User: This site on 8-oxo-dGTP diphosphatase from Candidatus Bathyarchaeota archaeon combines prolines and aliphatic side chains with exposed strand backbone and a few charges. How can a 64-residue minibinder cover the nonpolar surface while satisfying the polar groups?

Target: MPSTVPIPMITVAGGIIQKDDKILIAQRHRDDTHGLKWEFPGGTLKPDECGEDGVVREIMEELGIVVDVVCYYGSYTEPPLRILYYLLRYVSGEIRLTEHEQANWITKDELLDYDLLSGDLIIAQNLLSHPKNPLSR

Starting binder: QSAKEILEQIIKALLPYMKDSKKFAEDHEKNAEENAGLSDEELLEKAREWLKKEFNVEIEWVEQ

Modelled complex:
Amino acid sequence: MPSTVPIPMITVAGGIIQKDDKILIAQRHRDDTHGLKWEFPGGTLKPDECGEDGVVREIMEELGIVVDVVCYYGSYTEPPLRILYYLLRYVSGEIRLTEHEQANWITKDELLDYDLLSGDLIIAQNLLSHPKNPLSR
Amino acid sequence: QSAKEILEQIIKALLPYMKDSKKFAEDHEKNAEENAGLSDEELLEKAREWLKKEFNVEIEWVEQ
């Protein structure tokens, strides 16, 4: 029988931050859930906040840097989570870690050297399977 | 699937994204005691309000 019970959905926005030919990856704090795993930084959207605004805000809060949205890249859904990933361009600022253990600017080819969260791993694999400039614009 | 089970799924999914995950988990445990006896609808609405107010997170309820 089809279910009539609503399914909860919580939207998270994640950022694939580009600076020249590098992407920013951040390591979760050792004491956090999934500590020491690596991620594309981001977080939950506020009520009525669109993904583009939310990811820019989260990057400023967590890393202290200014970024621009280039475009929507894709999503990972595992209910109750929906993660929207955006291609972002670094604009300015020095990284100031407020939540993460460390952050690295890496080449795309280095992505799978990192122990990524499951959704971020899928996105990283997609980035690598498009060897031409899939992060265009 | 009961409201309690749905809430536990929400809590588990949110933990990696909470800036103060210890407070988040502790509040959930305390709320579970206070919310004993609520109907499924009351529990989910109270949880939605709690997450919105204390953690600025919106739950979207999607029809399947």
């Amino acid at each position: 029988m089809p279910s009539t019970v609503p399914i909860p959905m919580i939207t998270v926005a994640g950022g694939i931050i580009q600076k020249d030919d590098k992407i920013l990856i951040a390591q979760r704090h050792r004491d956090d859930t999934h500590g020491l795993k690596w991620e594309f930084p981001g977080g939950t959207l506020k009520p009525d906040e669109c993904g583009e605004d939310g990811v820019v805000r989260e990057i400023m809060e967590e890393l202290g840097i200014v970024v621009d949205v280039v475009c929507y890249y894709g999503s990972y859904t595992e209910p109750p989570l929906r993660i929207l990933y955006y291609l972002l361009r670094y604009v300015s600022g020095e990284i100031r870690l407020t939540e993460h253990e460390q952050a690295n600017w890496i080449t795309k080819d280095e992505l799978l050297d990192y122990d990524l969260l499951s959704g971020d791993l899928i996105i990283a694999q997609n980035l690598l399977s498009h060897p031409k400039n899939p992060l265009s614009r | 699937q009961s409201a309690k089970e749905i809430l536990e799924q929400i809590i588990k999914a949110l933990l990696p994204y909470m800036k103060d995950s210890k407070k988040f988990a502790e509040d959930h445990e305390k709320n579970a005691e206070e919310n004993a006896g609520l109907s499924d609808e009351e529990l989910l609405e109270k949880a939605r309000e709690w997450l919105k107010k204390e953690f600025n997170v919106e739950i979207e309820w999607v029809e399947q």

Model: Nothing here has been made or assayed; all structures and binding effects are predictions. Initially, the binder's first helix lies against target P8, I10, P80 and L81, while its strand pairs with target I7 and M9. Each round is compared with the baseline, the best design so far.

User: Before I order A13T/H28Y, does it hurt binding?

Model: Yes, predicted binding suffers badly. Binder A13 sits against target P80 and L81, while binder H28 has no stable contact. The variant cannot be placed reliably. Branched threonine may crowd the alanine's spot, but neither replacement is isolated.

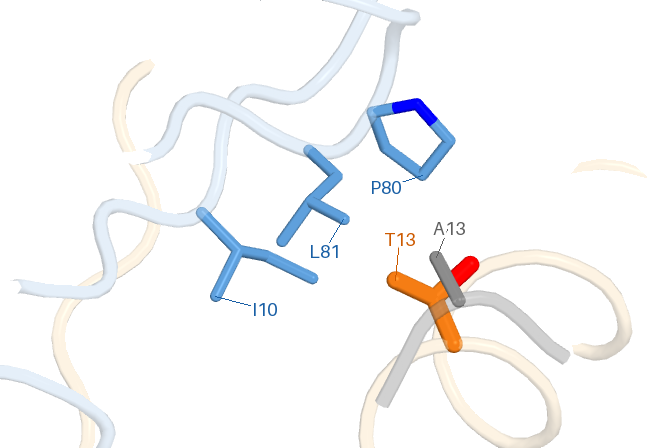
A13T, with the old side chain gray, the new one orange, and target I10, P80 and L81 blue. The close-ups each come from a single predicted structure, whose polar contacts are dashed; the text follows the consensus of the predictions, so the two can differ.

User: Does V57W bring stronger binding than the baseline?

Model: No, predicted binding weakens greatly. In a binder loop, V57 only grazes target I10, T44 and L45. With tryptophan, no dependable complex emerges, suggesting too little room for an indole.

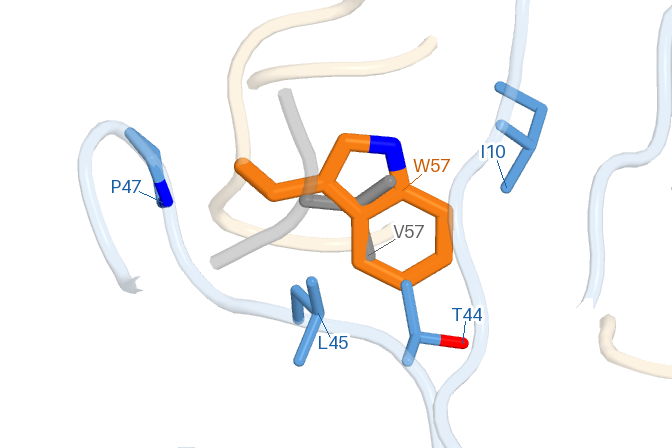
V57W beside target I10, T44, L45 and P47.

User: Does H28Y/I59L tend to improve or spoil binding?

Model: It is predicted to spoil it. Binder loop residue 59 keeps target P8 and adds target I10, but binder A13 loses target L81. Binder position 28 still lacks a partner, and either replacement could be responsible.

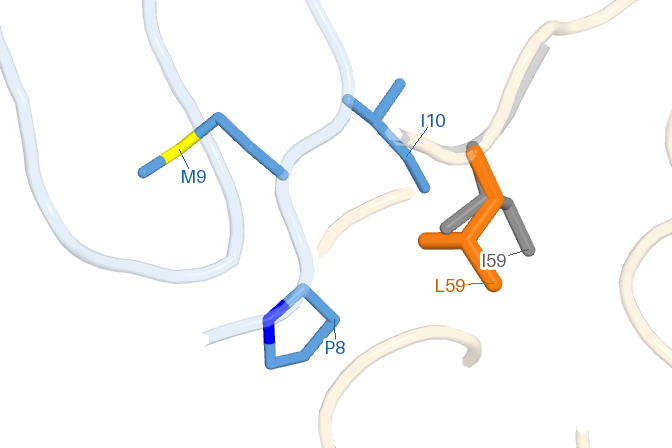
I59L near target P8, M9 and I10.

User: Does K19H/V62D push affinity up or down?

Model: Far down, by prediction, with no trustworthy pose. Binder K19 normally forms a salt bridge with target E61, which mostly neutral histidine would struggle to keep. Binder V62 pairs with the backbone of target I7, and aspartate generally suits strands poorly. Both may contribute.

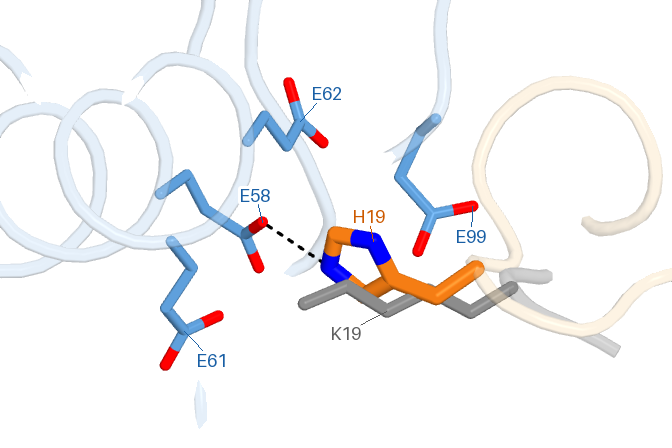
K19H with target E58, E61, E62 and E99.

User: Would E33K/F55Y hurt binding?

Model: No, it is predicted to help, and this becomes the baseline. These positions, in the binder's second and third helices, make no lasting target contact before or after, so the contacts don't explain the gain.

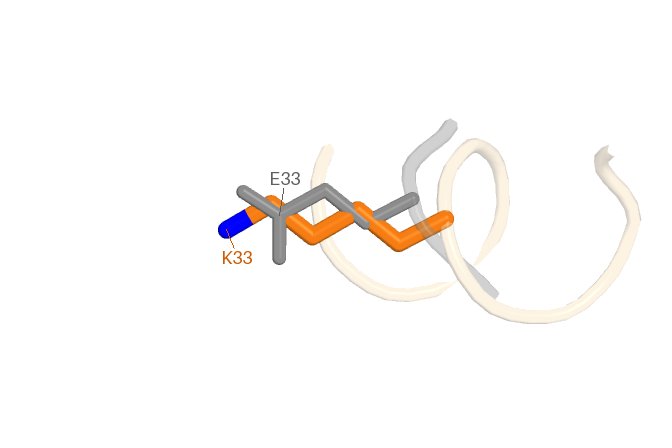
E33K, with no target residue near enough to draw.

User: Does L7N/A13T strengthen binding?

Model: No, modelled binding weakens. The binder shifts: its residue 13 keeps target P80 but trades target L81 for P8, and its P16 loses a hydrogen bond to target R28. Binder position 7 has no steady partner either way, though asparagine might destabilize the helix.

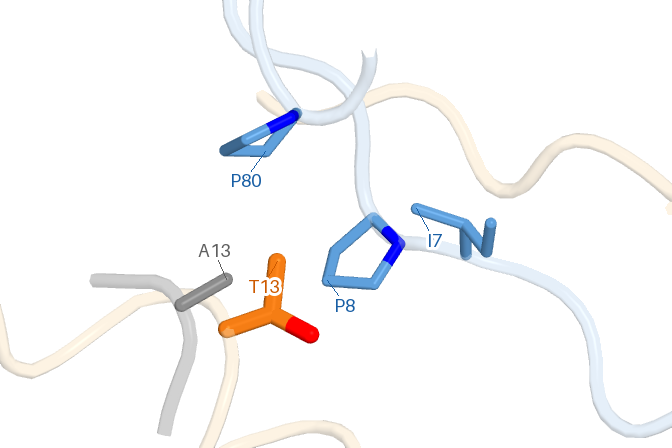
A13T near target I7, P8 and P80, with the old binder overlaid on the new pose.

User: Does I59F improve or spoil binding?

Model: It improves predicted binding and is carried forward. Isoleucine rests on target P8, whereas phenylalanine only brushes target P8, M9 and I10. However, binder I10 now meets target I10, and binder V57 meets target T44, so the ring may help its neighbours settle.

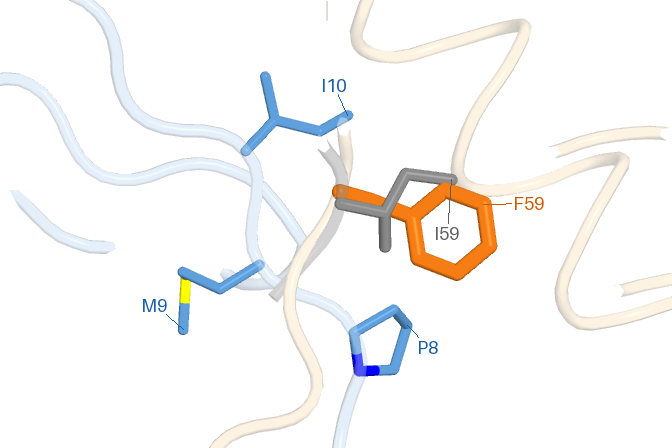
I59F alongside target P8, M9 and I10.

User: Which way does P16E push affinity?

Model: Sharply down, as computed. In the first helix, binder P16 nestles against target T33 and H34, its backbone hydrogen-bonding to target R28. Glutamate yields no reliable placement despite that nearby arginine, suggesting that shape matters more than charge here.

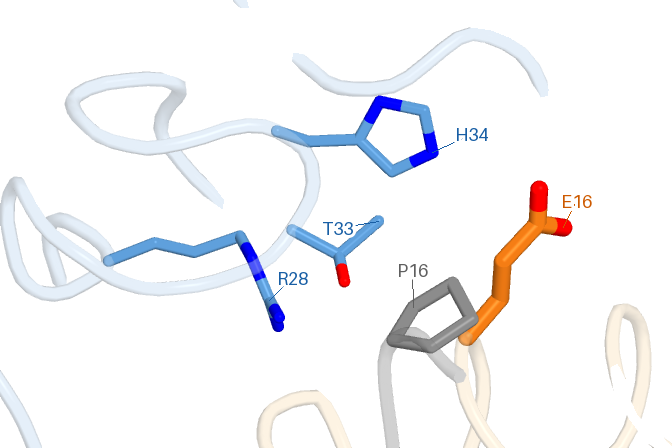
P16E laid onto the earlier pose, by target R28, T33 and H34.

User: Before E58T/F59W goes on the order sheet, does it hurt binding?

Model: No, it helps in the prediction, giving a new baseline. Binder T58 retains glutamate's contact with target P47, while binder W59 rests on target P8, which phenylalanine only skims. A broad indole plausibly suits proline's ring, though this round cannot apportion credit.

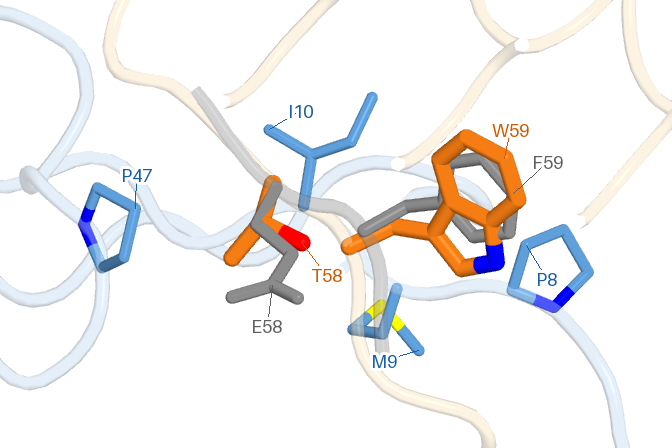
E58T/F59W with target P8, M9, I10 and P47.

User: Does A13E/L15R bring stronger binding?

Model: No, expected binding is much weaker. The pose shifts, binder E13 merely grazes target P8 and P80, and binder R15 lacks leucine's light touch on target T33. The hydrogen bond to target R28 also goes. Placing a charge at alanine's nonpolar contact is one likely cost.

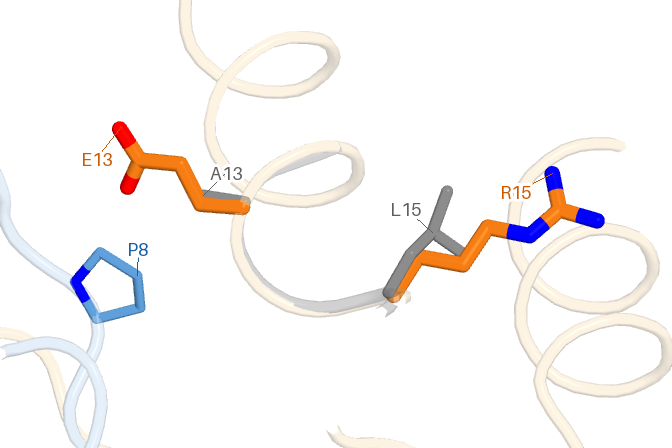
A13E/L15R near target P8, with the old binder overlaid on the new pose.

User: Does W59I tend to improve binding or spoil it?

Model: It spoils predicted binding severely. Isoleucine reaches target I10 as well as P8, yet binder N56 loses target K46, binder T58 loses target P47, and the two chains' I10 residues separate. This single replacement shows tryptophan's value, perhaps in supporting the surrounding loop.

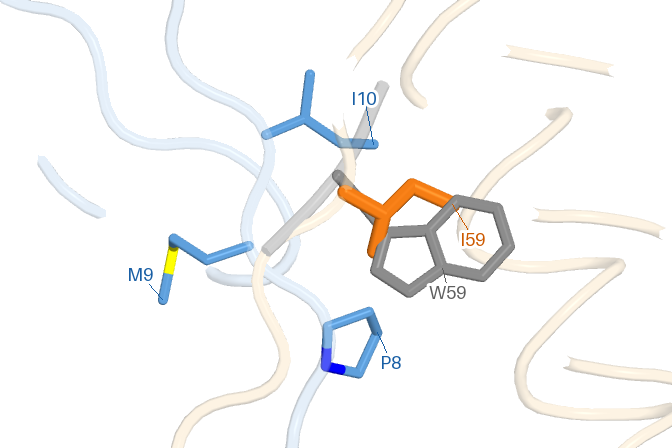
W59I beside target P8, M9 and I10.

User: Does P16L move affinity up or down?

Model: Steeply down, in the model. Leucine makes a backbone hydrogen bond to target H34, but gives up proline's bond to target R28 and its fit against T33 and H34. Being nonpolar is apparently not enough.

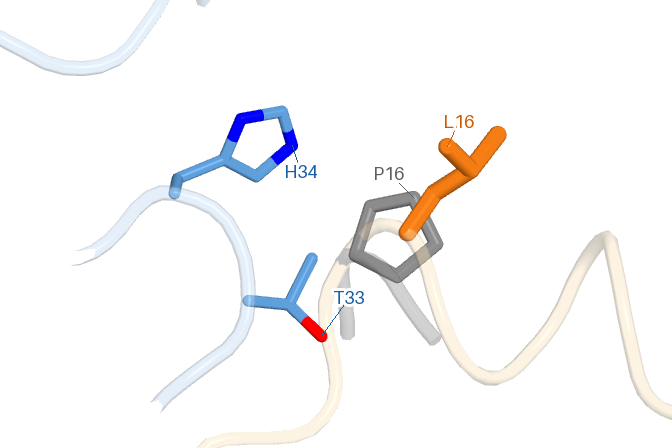
P16L by target T33 and H34, with the old binder overlaid on the new pose.

User: If I order T58Y/E63I, does binding suffer?

Model: Yes, the predicted loss is large. Binder Y58 still contacts target P47, and binder I63 firms up a faint contact with target P6. Despite other gains, binder V57 loses target T44 and binder Q64 loses its hydrogen bond to target V5. These mixed changes offer no clear explanation.

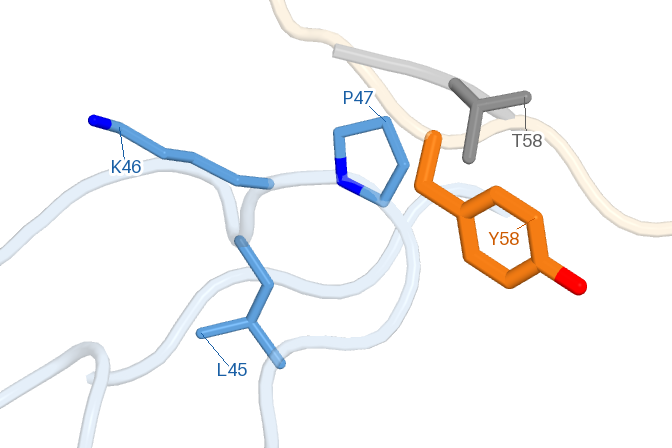
T58Y near target L45, K46 and P47.

User: Does V57T/Q64M bind more strongly than the baseline?

Model: No, computed binding is far weaker. In a shifted pose, binder residue 57 moves from target T44 to P8. Binder residue 64 gains a backbone bond to target S3 and leans on target V5, but loses its hydrogen bond there and its contact with target I7. Either replacement could drive the shift.

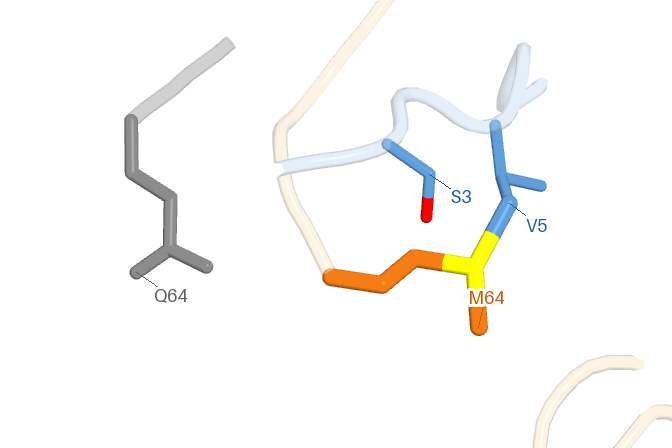
Q64M by target S3 and V5, with the old binder overlaid on the new pose.

User: Is L14F/E63K likely to improve or spoil binding?

Model: It is expected to spoil it badly, leaving no credible pose. Binder L14 normally sits against target I10, where phenylalanine may be too bulky. Binder E63 only skims target T4 and P6, but its charge reversal could also matter.

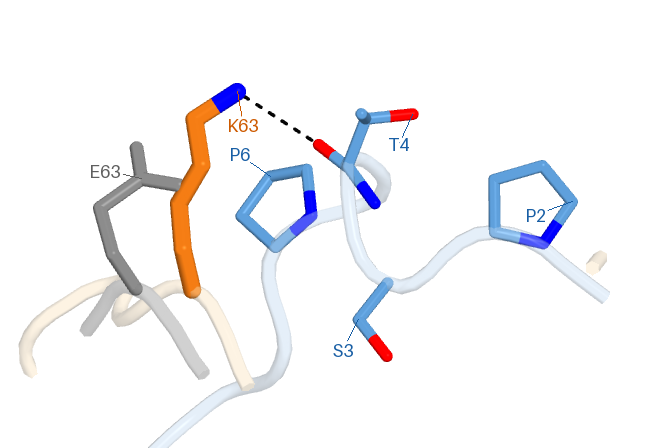
E63K with target P2, S3, T4 and P6.

User: Does V62A/Q64V send affinity up or down?

Model: Down, by prediction. Binder A62 retains the backbone pairing with target I7 and contact with target M9, though alanine favors strands less than valine. Binder V64 keeps target I7 but loses glutamine's hydrogen bond to the backbone of target V5. Either could account for the decline.

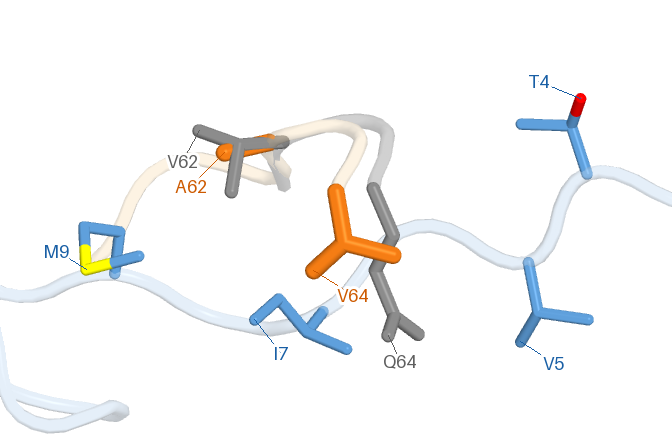
V62A/Q64V alongside target T4, V5, I7 and M9.

User: Before I order P16F/K52F, does it hurt binding?

Model: Yes, modelled binding suffers greatly. Binder F52, in the third helix, keeps lysine's contact with target P47. Binder F16 retains only target H34; neighbouring backbone groups take over target R28, and binder Y17 loses target T44 and L81. This fits a preference for proline, though the replacements are not separated.

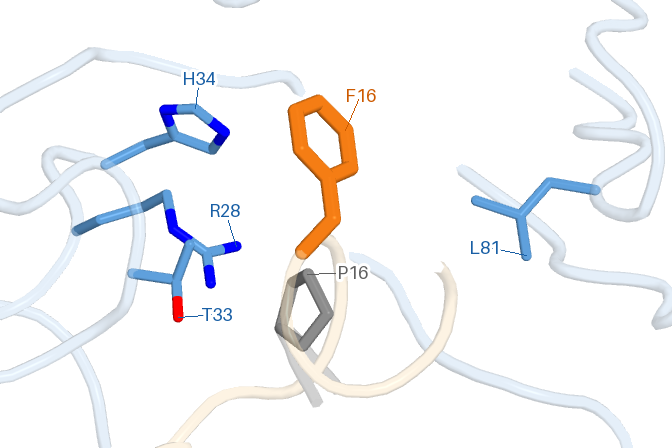
P16F near target R28, T33, H34 and L81.

User: Which design is best overall?

Model: The one carrying E33K/F55Y/E58T/I59W, predicted to bind far better than the start.

Its sequence: QSAKEILEQIIKALLPYMKDSKKFAEDHEKNAKENAGLSDEELLEKAREWLKKEYNVTWEWVEQ

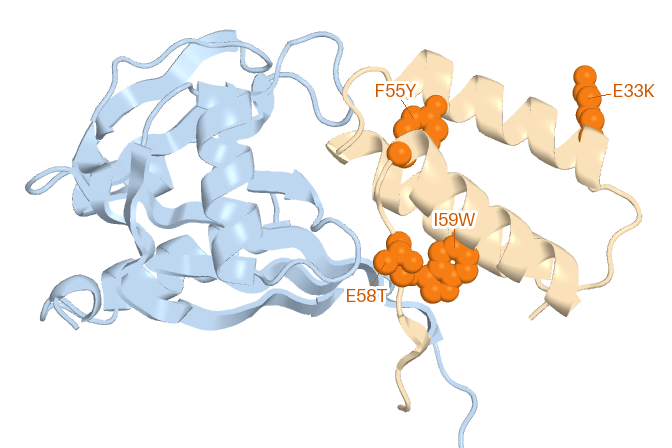
The final complex, with the target pale blue, the binder pale orange and side chains differing from the start as orange spheres.

User: What does this target want from a binder?

Model: The predictions favor nonpolar cover for target P8 and I10, supplied by binder I6, I10, L14, W61 and an aromatic residue at 59, preferably tryptophan. In the first helix, they favor small A13 against target P80 and L81, and P16 against target T33 and H34 with its backbone bonded to target R28. Binder Y17 covers target V12, T44 and L81.

They also favor keeping the backbone pairing of binder E60 and V62 with target M9 and I7, and the hydrogen bond from binder Q64 to target V5.

On the binder, the predictions argue most directly against replacing P16, putting tryptophan at 57 or returning 59 to isoleucine. Larger or charged residues at 13 also look unfavorable, though that evidence comes only from paired replacements.